Biochemist: The target is a DUF1801 domain-containing protein from a Chloroflexota bacterium. Its site combines a loop near the N-terminus with several strands and their neighbouring loops.

Target: MSQDWSGPFAMRKPKPTRHAPAEVDEYLAAQAPVFRQTLAQLRDIITRVAPDCTERVAYRIPIFRLRKDFVAISAAKRHIGFHTMSKAIPVAMKDELKAQRIWVSGTTFHIKPGSDLPVELIEIALRARLAELAG

Starting minibinder: SQEELERILTYFFYRLVDVLGGDEEDEEVVLDLFQDFVAENPFTERNFERFLARLDTFADLHIDDPEDRREFRRILREFRRRYRRYRAQ

Predicted starting complex, target first:
Amino acid sequence: MSQDWSGPFAMRKPKPTRHAPAEVDEYLAAQAPVFRQTLAQLRDIITRVAPDCTERVAYRIPIFRLRKDFVAISAAKRHIGFHTMSKAIPVAMKDELKAQRIWVSGTTFHIKPGSDLPVELIEIALRARLAELAG
Amino acid sequence: SQEELERILTYFFYRLVDVLGGDEEDEEVVLDLFQDFVAENPFTERNFERFLARLDTFADLHIDDPEDRREFRRILREFRRRYRRYRAQ
Repeated sequence: MSQDWSGPFAMRKPKPTRHAPAEVDEYLAAQAPVFRQTLAQLRDIITRVAPDCTERVAYRIPIFRLRKDFVAISAAKRHIGFHTMSKAIPVAMKDELKAQRIWVSGTTFHIKPGSDLPVELIEIALRARLAELAG
Repeated sequence: SQEELERILTYFFYRLVDVLGGDEEDEEVVLDLFQDFVAENPFTERNFERFLARLDTFADLHIDDPEDRREFRRILREFRRRYRRYRAQ
């Protein structure tokens, strides 16, 4: 048992840290339909490009993992986040991102829910991330 | 002492969440990470550095504004310095 703490740390609720295989399913199910559809498309692309990755919820969002954290996806208030988890990838892809009018914050591509996904651009980013994790 | 550590953790928790502009979901993630750290035993430099690395990852995943991300990270550097001082006592 943890030590006794007060203030914001006084109570720790059990969380599903050993994860049901359904954690990511539950995350998606909690989203509004258009967000869920876009996230499901991203999940399908990620697992198609990296079939050996595992998925779990961490930082309260879906994280896809190989030997270490690979990419993540999220439902924010007004956008879908595709998190490359790489500072280099958005820089290397800035011309493609600009051409597709995709906003970038740090390592994250902002995707409009319900829009046609830029599948080829997502796949390029995924393969670039795979190359980073291999080397 | 644990009382001093708790004061340090509480101070930096609120410093960090102030950057988040009242976003309760983001605050809950930061609280989760702090609670994971306080549940760890022992309180080593290695475990603290892992905790800071997780807070840095949170900033990449959850903070969109680059000025807020820089401020969050600046606070993480202050936190590291304060924790090291606490451990040196």

Structural biologist: Structures and outcomes here are computed, with each swap's effect inferred from modelling rather than measured. Each design builds on the template, the best so far.

Biochemist: What about E6R+E28R+L31R+T57I? Binder E6 hydrogen-bonds to target S6, E28 pairs with target R60, L31 covers target P8 and F9, and T57 meets target Y59.

Structural biologist: It is predicted to bind far worse. No reliable placement emerges, so the new contacts are unknown. Added arginines may be repelled by this positively charged site.

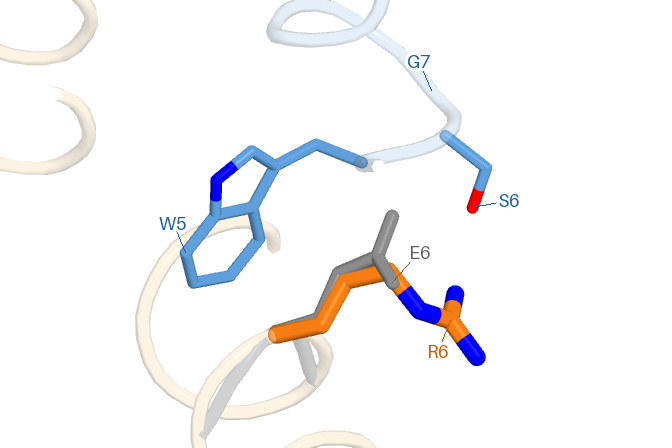
E6R laid onto the earlier pose near target W5 and S6, with the old side chain gray, the new orange and target residues blue. These views use one predicted model apiece and draw its polar contacts as dashes; a bond that most other predictions lack is treated as absent in the text.

Biochemist: And D32F+F34Y? D32 forms a salt bridge with target R60, and F34 rests on target F9.

Structural biologist: Predicted binding is much worse. F32 only grazes R60, while Y34 hydrogen-bonds to the target's W5 backbone. The binder shifts, and its first helix loses packing against W5, a plausible cost.

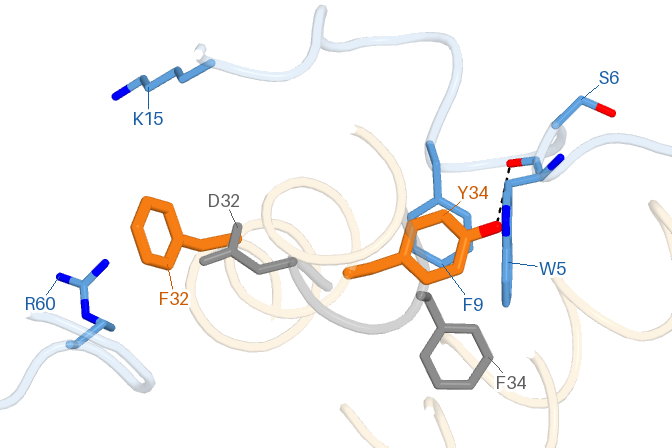
D32F+F34Y with target W5, F9 and R60.

Biochemist: D32G+Q35E changes that R60 partner too, along with Q35, which touches target R12 and the M11 backbone.

Structural biologist: This is predicted to bind about equally well, so the template stays. E35 makes a salt bridge with R12, perhaps offsetting the one lost.

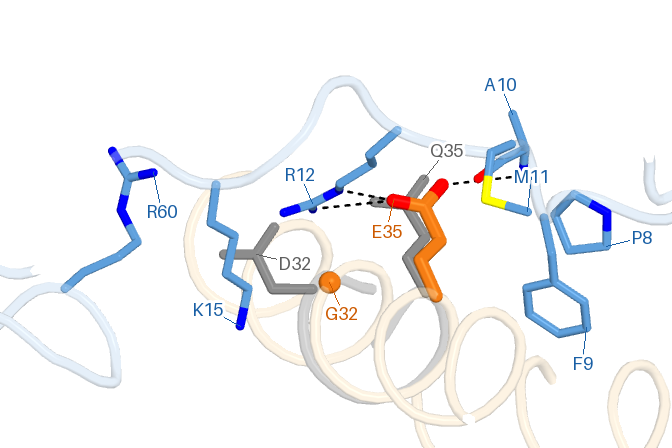
D32G+Q35E with target M11, R12 and R60.

Biochemist: F13Y+E28D? F13 lies against target P8 and F9, and E28 pairs with target R60.

Structural biologist: The design is predicted to bind better and becomes the template. Y13 keeps the ring contacts. The shorter D28 keeps its salt bridge and also packs against R60, possibly a snugger fit.

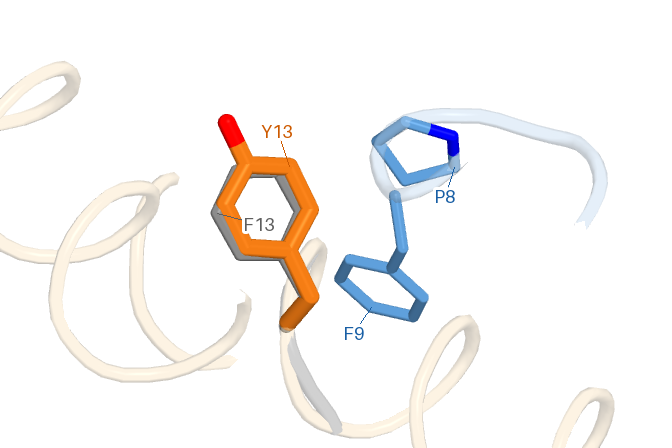
F13Y with target P8 and F9.

Biochemist: How about E6Q+L31V? E6 touches target W5 and S6, and L31 covers target P8 and F9.

Structural biologist: Predicted binding is better again, and both swaps carry forward. Q6 retains W5 packing and a hydrogen bond to S6 without needing a charge. V31 makes little contact, but binder V38 now reaches F9, so less bulk may let that ring settle.

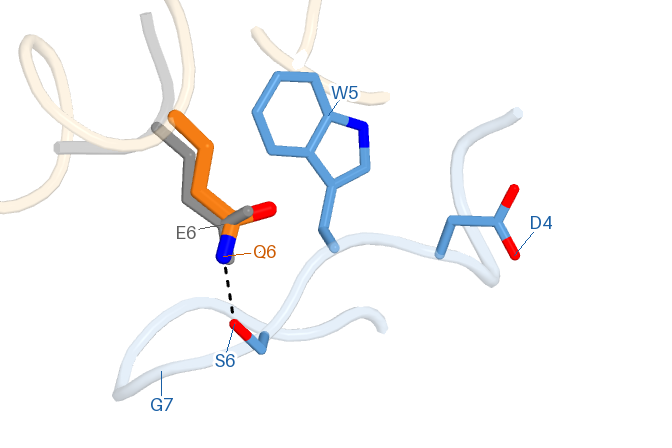
E6Q with target W5 and S6.

Biochemist: Take L61M+D64Y. L61 nestles among target Y59, I61, H83 and M85, and D64's backbone hydrogen-bonds to target S105.

Structural biologist: That is predicted to bind far worse. Binder M61 misses M85, while Y64 keeps the backbone bond and adds packing on target A76, H79 and H110. The contacts don't explain so large a drop.

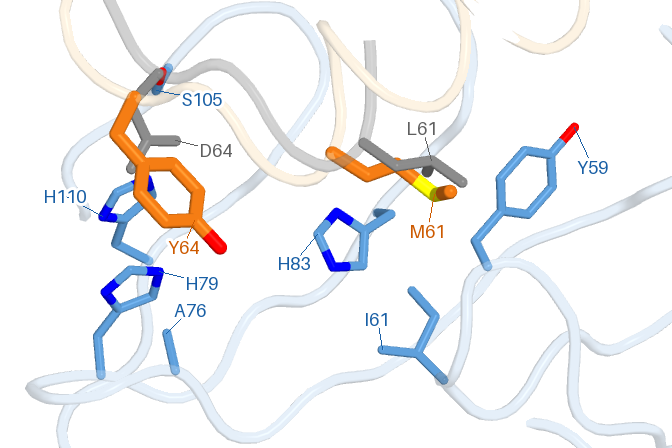
L61M+D64Y with target Y59, I61, H83 and H110.

Biochemist: Q6V+Q35V+D60Q+D64Y? In the template, Q6 bonds to target S6, Q35 leans on target F9 and R12, D60 bonds to target T107, and D64 to target S105.

Structural biologist: Much worse binding is predicted. The binder moves, and none of the new residues holds a lasting contact. Removing several hydrogen bonds together may leave it poorly anchored.

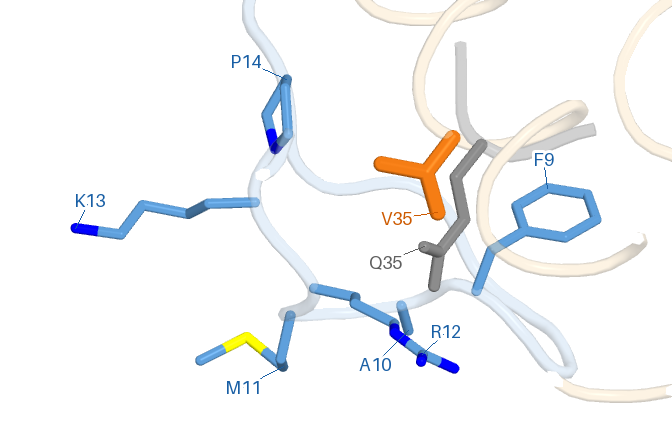
Q35V with target F9 and R12.

Biochemist: What does V38L+F58K do? V38 touches target W5 and F9, and F58 sits against target Y59.

Structural biologist: It is predicted to bind far worse, although both new residues keep those partners. Leucine might crowd the rings, or lysine's charge might suit the hydrophobic surroundings poorly.

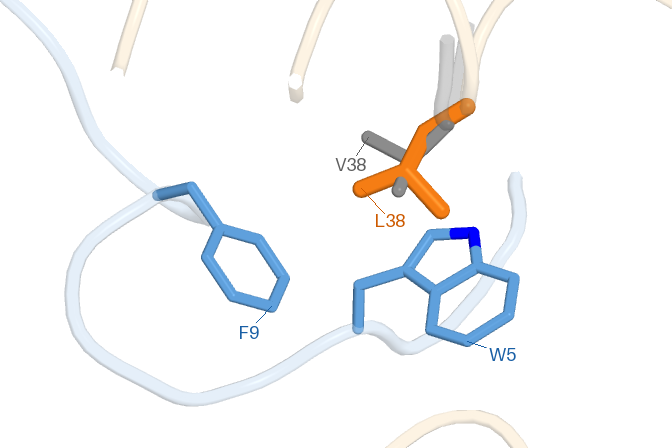
V38L with target W5 and F9.

Biochemist: And I63A+R69E? Binder I63 brushes target S105, and R69 hydrogen-bonds to it.

Structural biologist: Here predicted binding is far worse. E69 gains a salt bridge with target K87, but both R69's bond to S105 and D64's disappear. A63 remains marginal. Holding S105 seems worth more than the new charge pair.

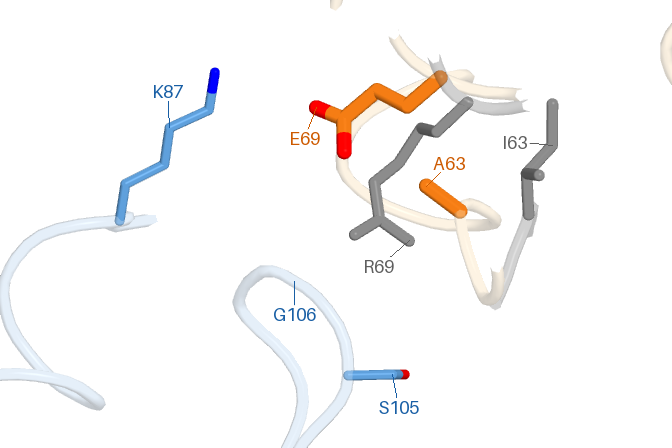
I63A+R69E with target K87, S105 and G106.

Biochemist: V31F+D32E? V31 skims target P8, F9 and R12, while D32 now pairs with target R12, K15 and R60.

Structural biologist: The pair is predicted to bind much worse. F31 presses on F9, E32 loses R12, and binder Y13 and Q35 lose packing on P8 and R12, respectively. The added bulk may displace the target's loop.

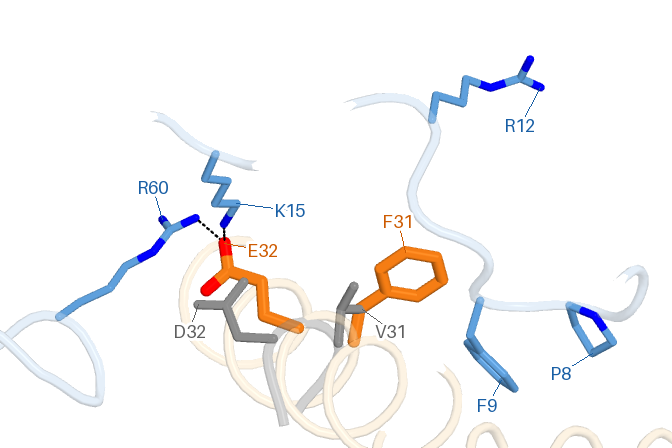
V31F+D32E with target F9, R12, K15 and R60.

Biochemist: Consider L9M+T10V+D64Q+R69H. L9 touches target W5 and F9, T10 grazes target F9, and D64 and R69 bond to target S105.

Structural biologist: It is predicted to bind worse. M9 keeps its partners and V10 packs against F9, but Q64 merely rests on S105 and H69 has no stable contact. Again, the lost S105 bonds are plausible culprits.

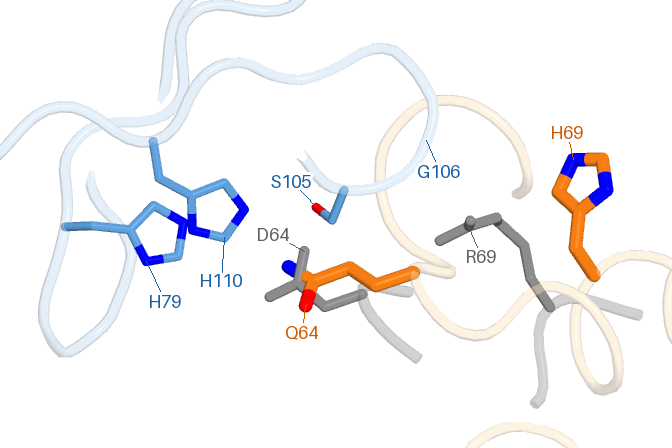
D64Q+R69H with target S105 and H110.

Biochemist: What about D32E+L61S? D32 pairs with target R12, K15 and R60, and L61 sits among target Y59, I61, H83 and M85.

Structural biologist: The prediction is worse binding. The binder repositions, E32 keeps only K15 as a charge partner, and binder D28 loses R60. Serine hardly reaches the target, probably being too small and polar for leucine's pocket.

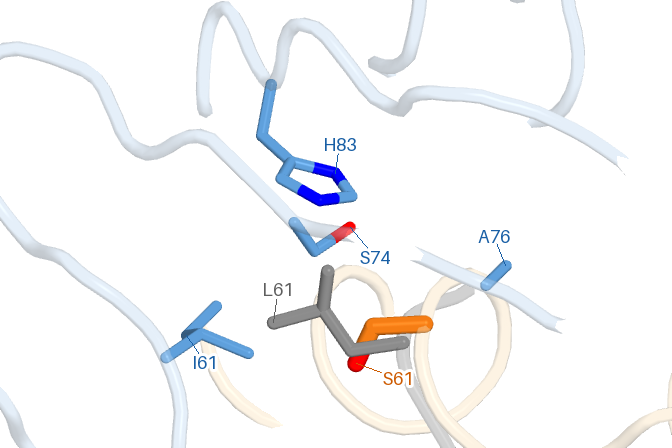
L61S near target I61 and H83, with the old binder laid onto the new pose.

Biochemist: L61F+I63L changes that same pocket leucine, plus the isoleucine brushing target S105.

Structural biologist: This one is predicted to bind worse. L63 stays peripheral, while F61 extends to target I63 and A72. The wider contact doesn't explain the loss, though a rigid ring may fit awkwardly.

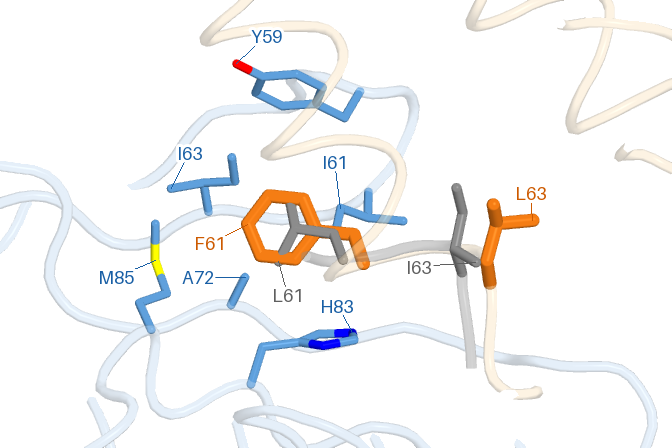
L61F+I63L with target Y59, I61, I63 and A72.

Biochemist: Y13M+Y14A+I63T+D64Y? Both tyrosines touch target P8, Y13 also meets target F9, and I63 and D64 contact target S105.

Structural biologist: Predicted binding comes out worse. M13 keeps only F9, A14 loses contact, and T63 remains marginal. Y64 trades the S105 bond for packing on target H110. Uncovering P8 may contribute, since proline stacks well against aromatic rings.

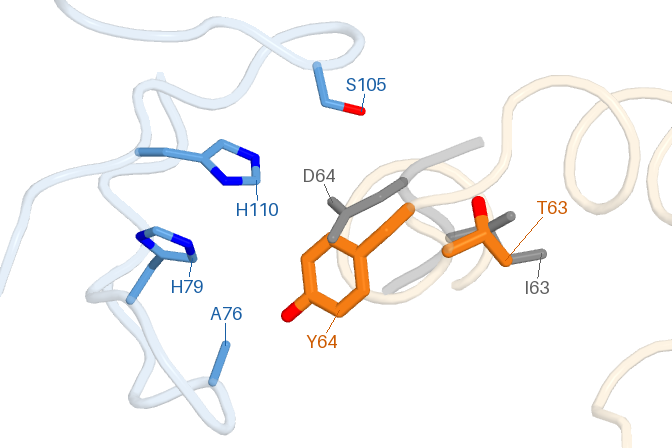
I63T+D64Y with target H79, S105 and H110.

Biochemist: And V31G+A53D+F58A+R73K? V31 skims target P8, F9 and R12, F58 touches target Y59, and A53 and R73 have no lasting target contacts.

Structural biologist: It is predicted to bind better and becomes the template. G31 touches little, A58 still meets Y59, D53 makes no steady contact, and K73 sits near the like-charged target K87. Trimming bulk may ease the fit, but the contacts give no clear explanation, and no swap is isolated.

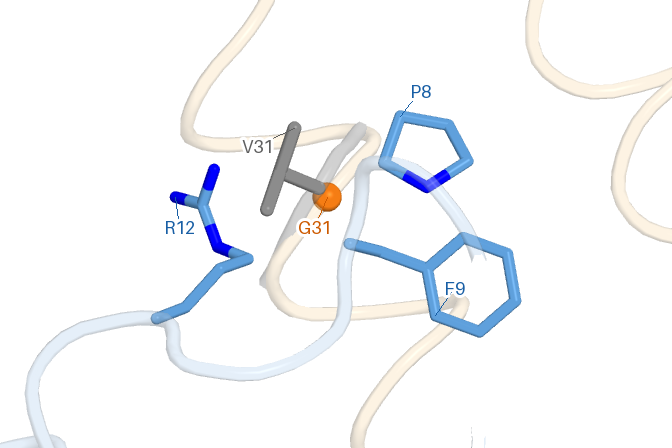
V31G with target P8, F9 and R12.

Biochemist: D36Q+L61Y? D36 pairs with target K15, and L61 now touches target Y59, I61 and H83.

Structural biologist: Far worse binding is predicted. Q36 loses the salt bridge. Y61 adds target I63 and M85, but binder D64 loses a hydrogen bond to target H110. The missing charge or a poorly accommodated phenol could be responsible.

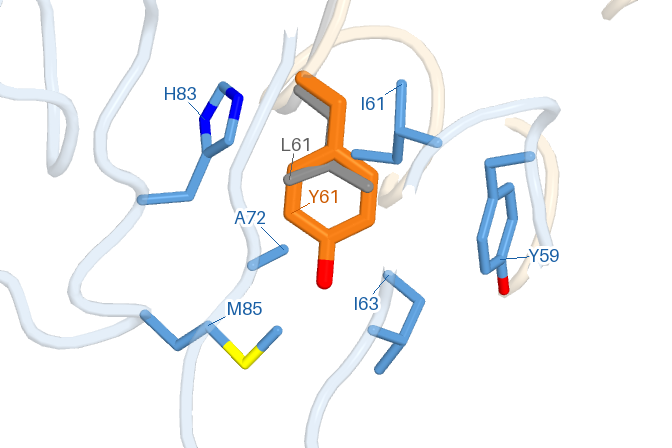
D36Q+L61Y, showing L61Y with target Y59, I61, I63, H83 and M85.

Biochemist: Which design is best overall?

Structural biologist: The one carrying E6Q+F13Y+E28D+L31G+A53D+F58A+R73K. It is predicted to bind far better than the start, with a confidently modelled interface.

Its sequence: SQEELQRILTYFYYRLVDVLGGDEEDEDVVGDLFQDFVAENPFTERNFERFLDRLDTAADLHIDDPEDRREFKRILREFRRRYRRYRAQ

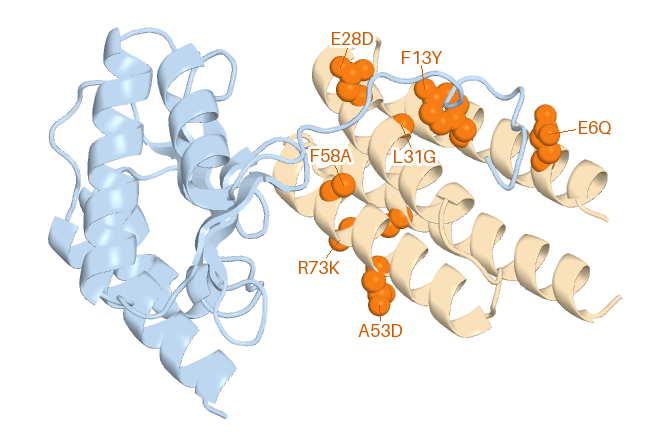
The whole final complex, with the target pale blue, the binder pale orange and side chains differing from the start as orange spheres.

Biochemist: So what does this target want?

Structural biologist: The predictions favor hydrophobic cover for target W5, P8 and F9, from binder L5, L9, Y13, Y14, F34, V38 and F43, with Q6 bonding to target S6. Binder D28, D32 and D36 supply short acids for target R12, K15 and R60, although D32 could go when E35 arrived.

Target Y59 is surrounded by binder V29, L33, T57, A58 and L61, with H62 bonding to its backbone. The predictions favor keeping L61, and keeping D64 and R69 to hold target S105: every design replacing any of them fared worse, though always alongside other swaps.

Small residues at binder positions 31 and 58 appear suitable. Avoid extra bulk at 31, 32 and 61, tyrosine at 64, and added positive charge facing the site.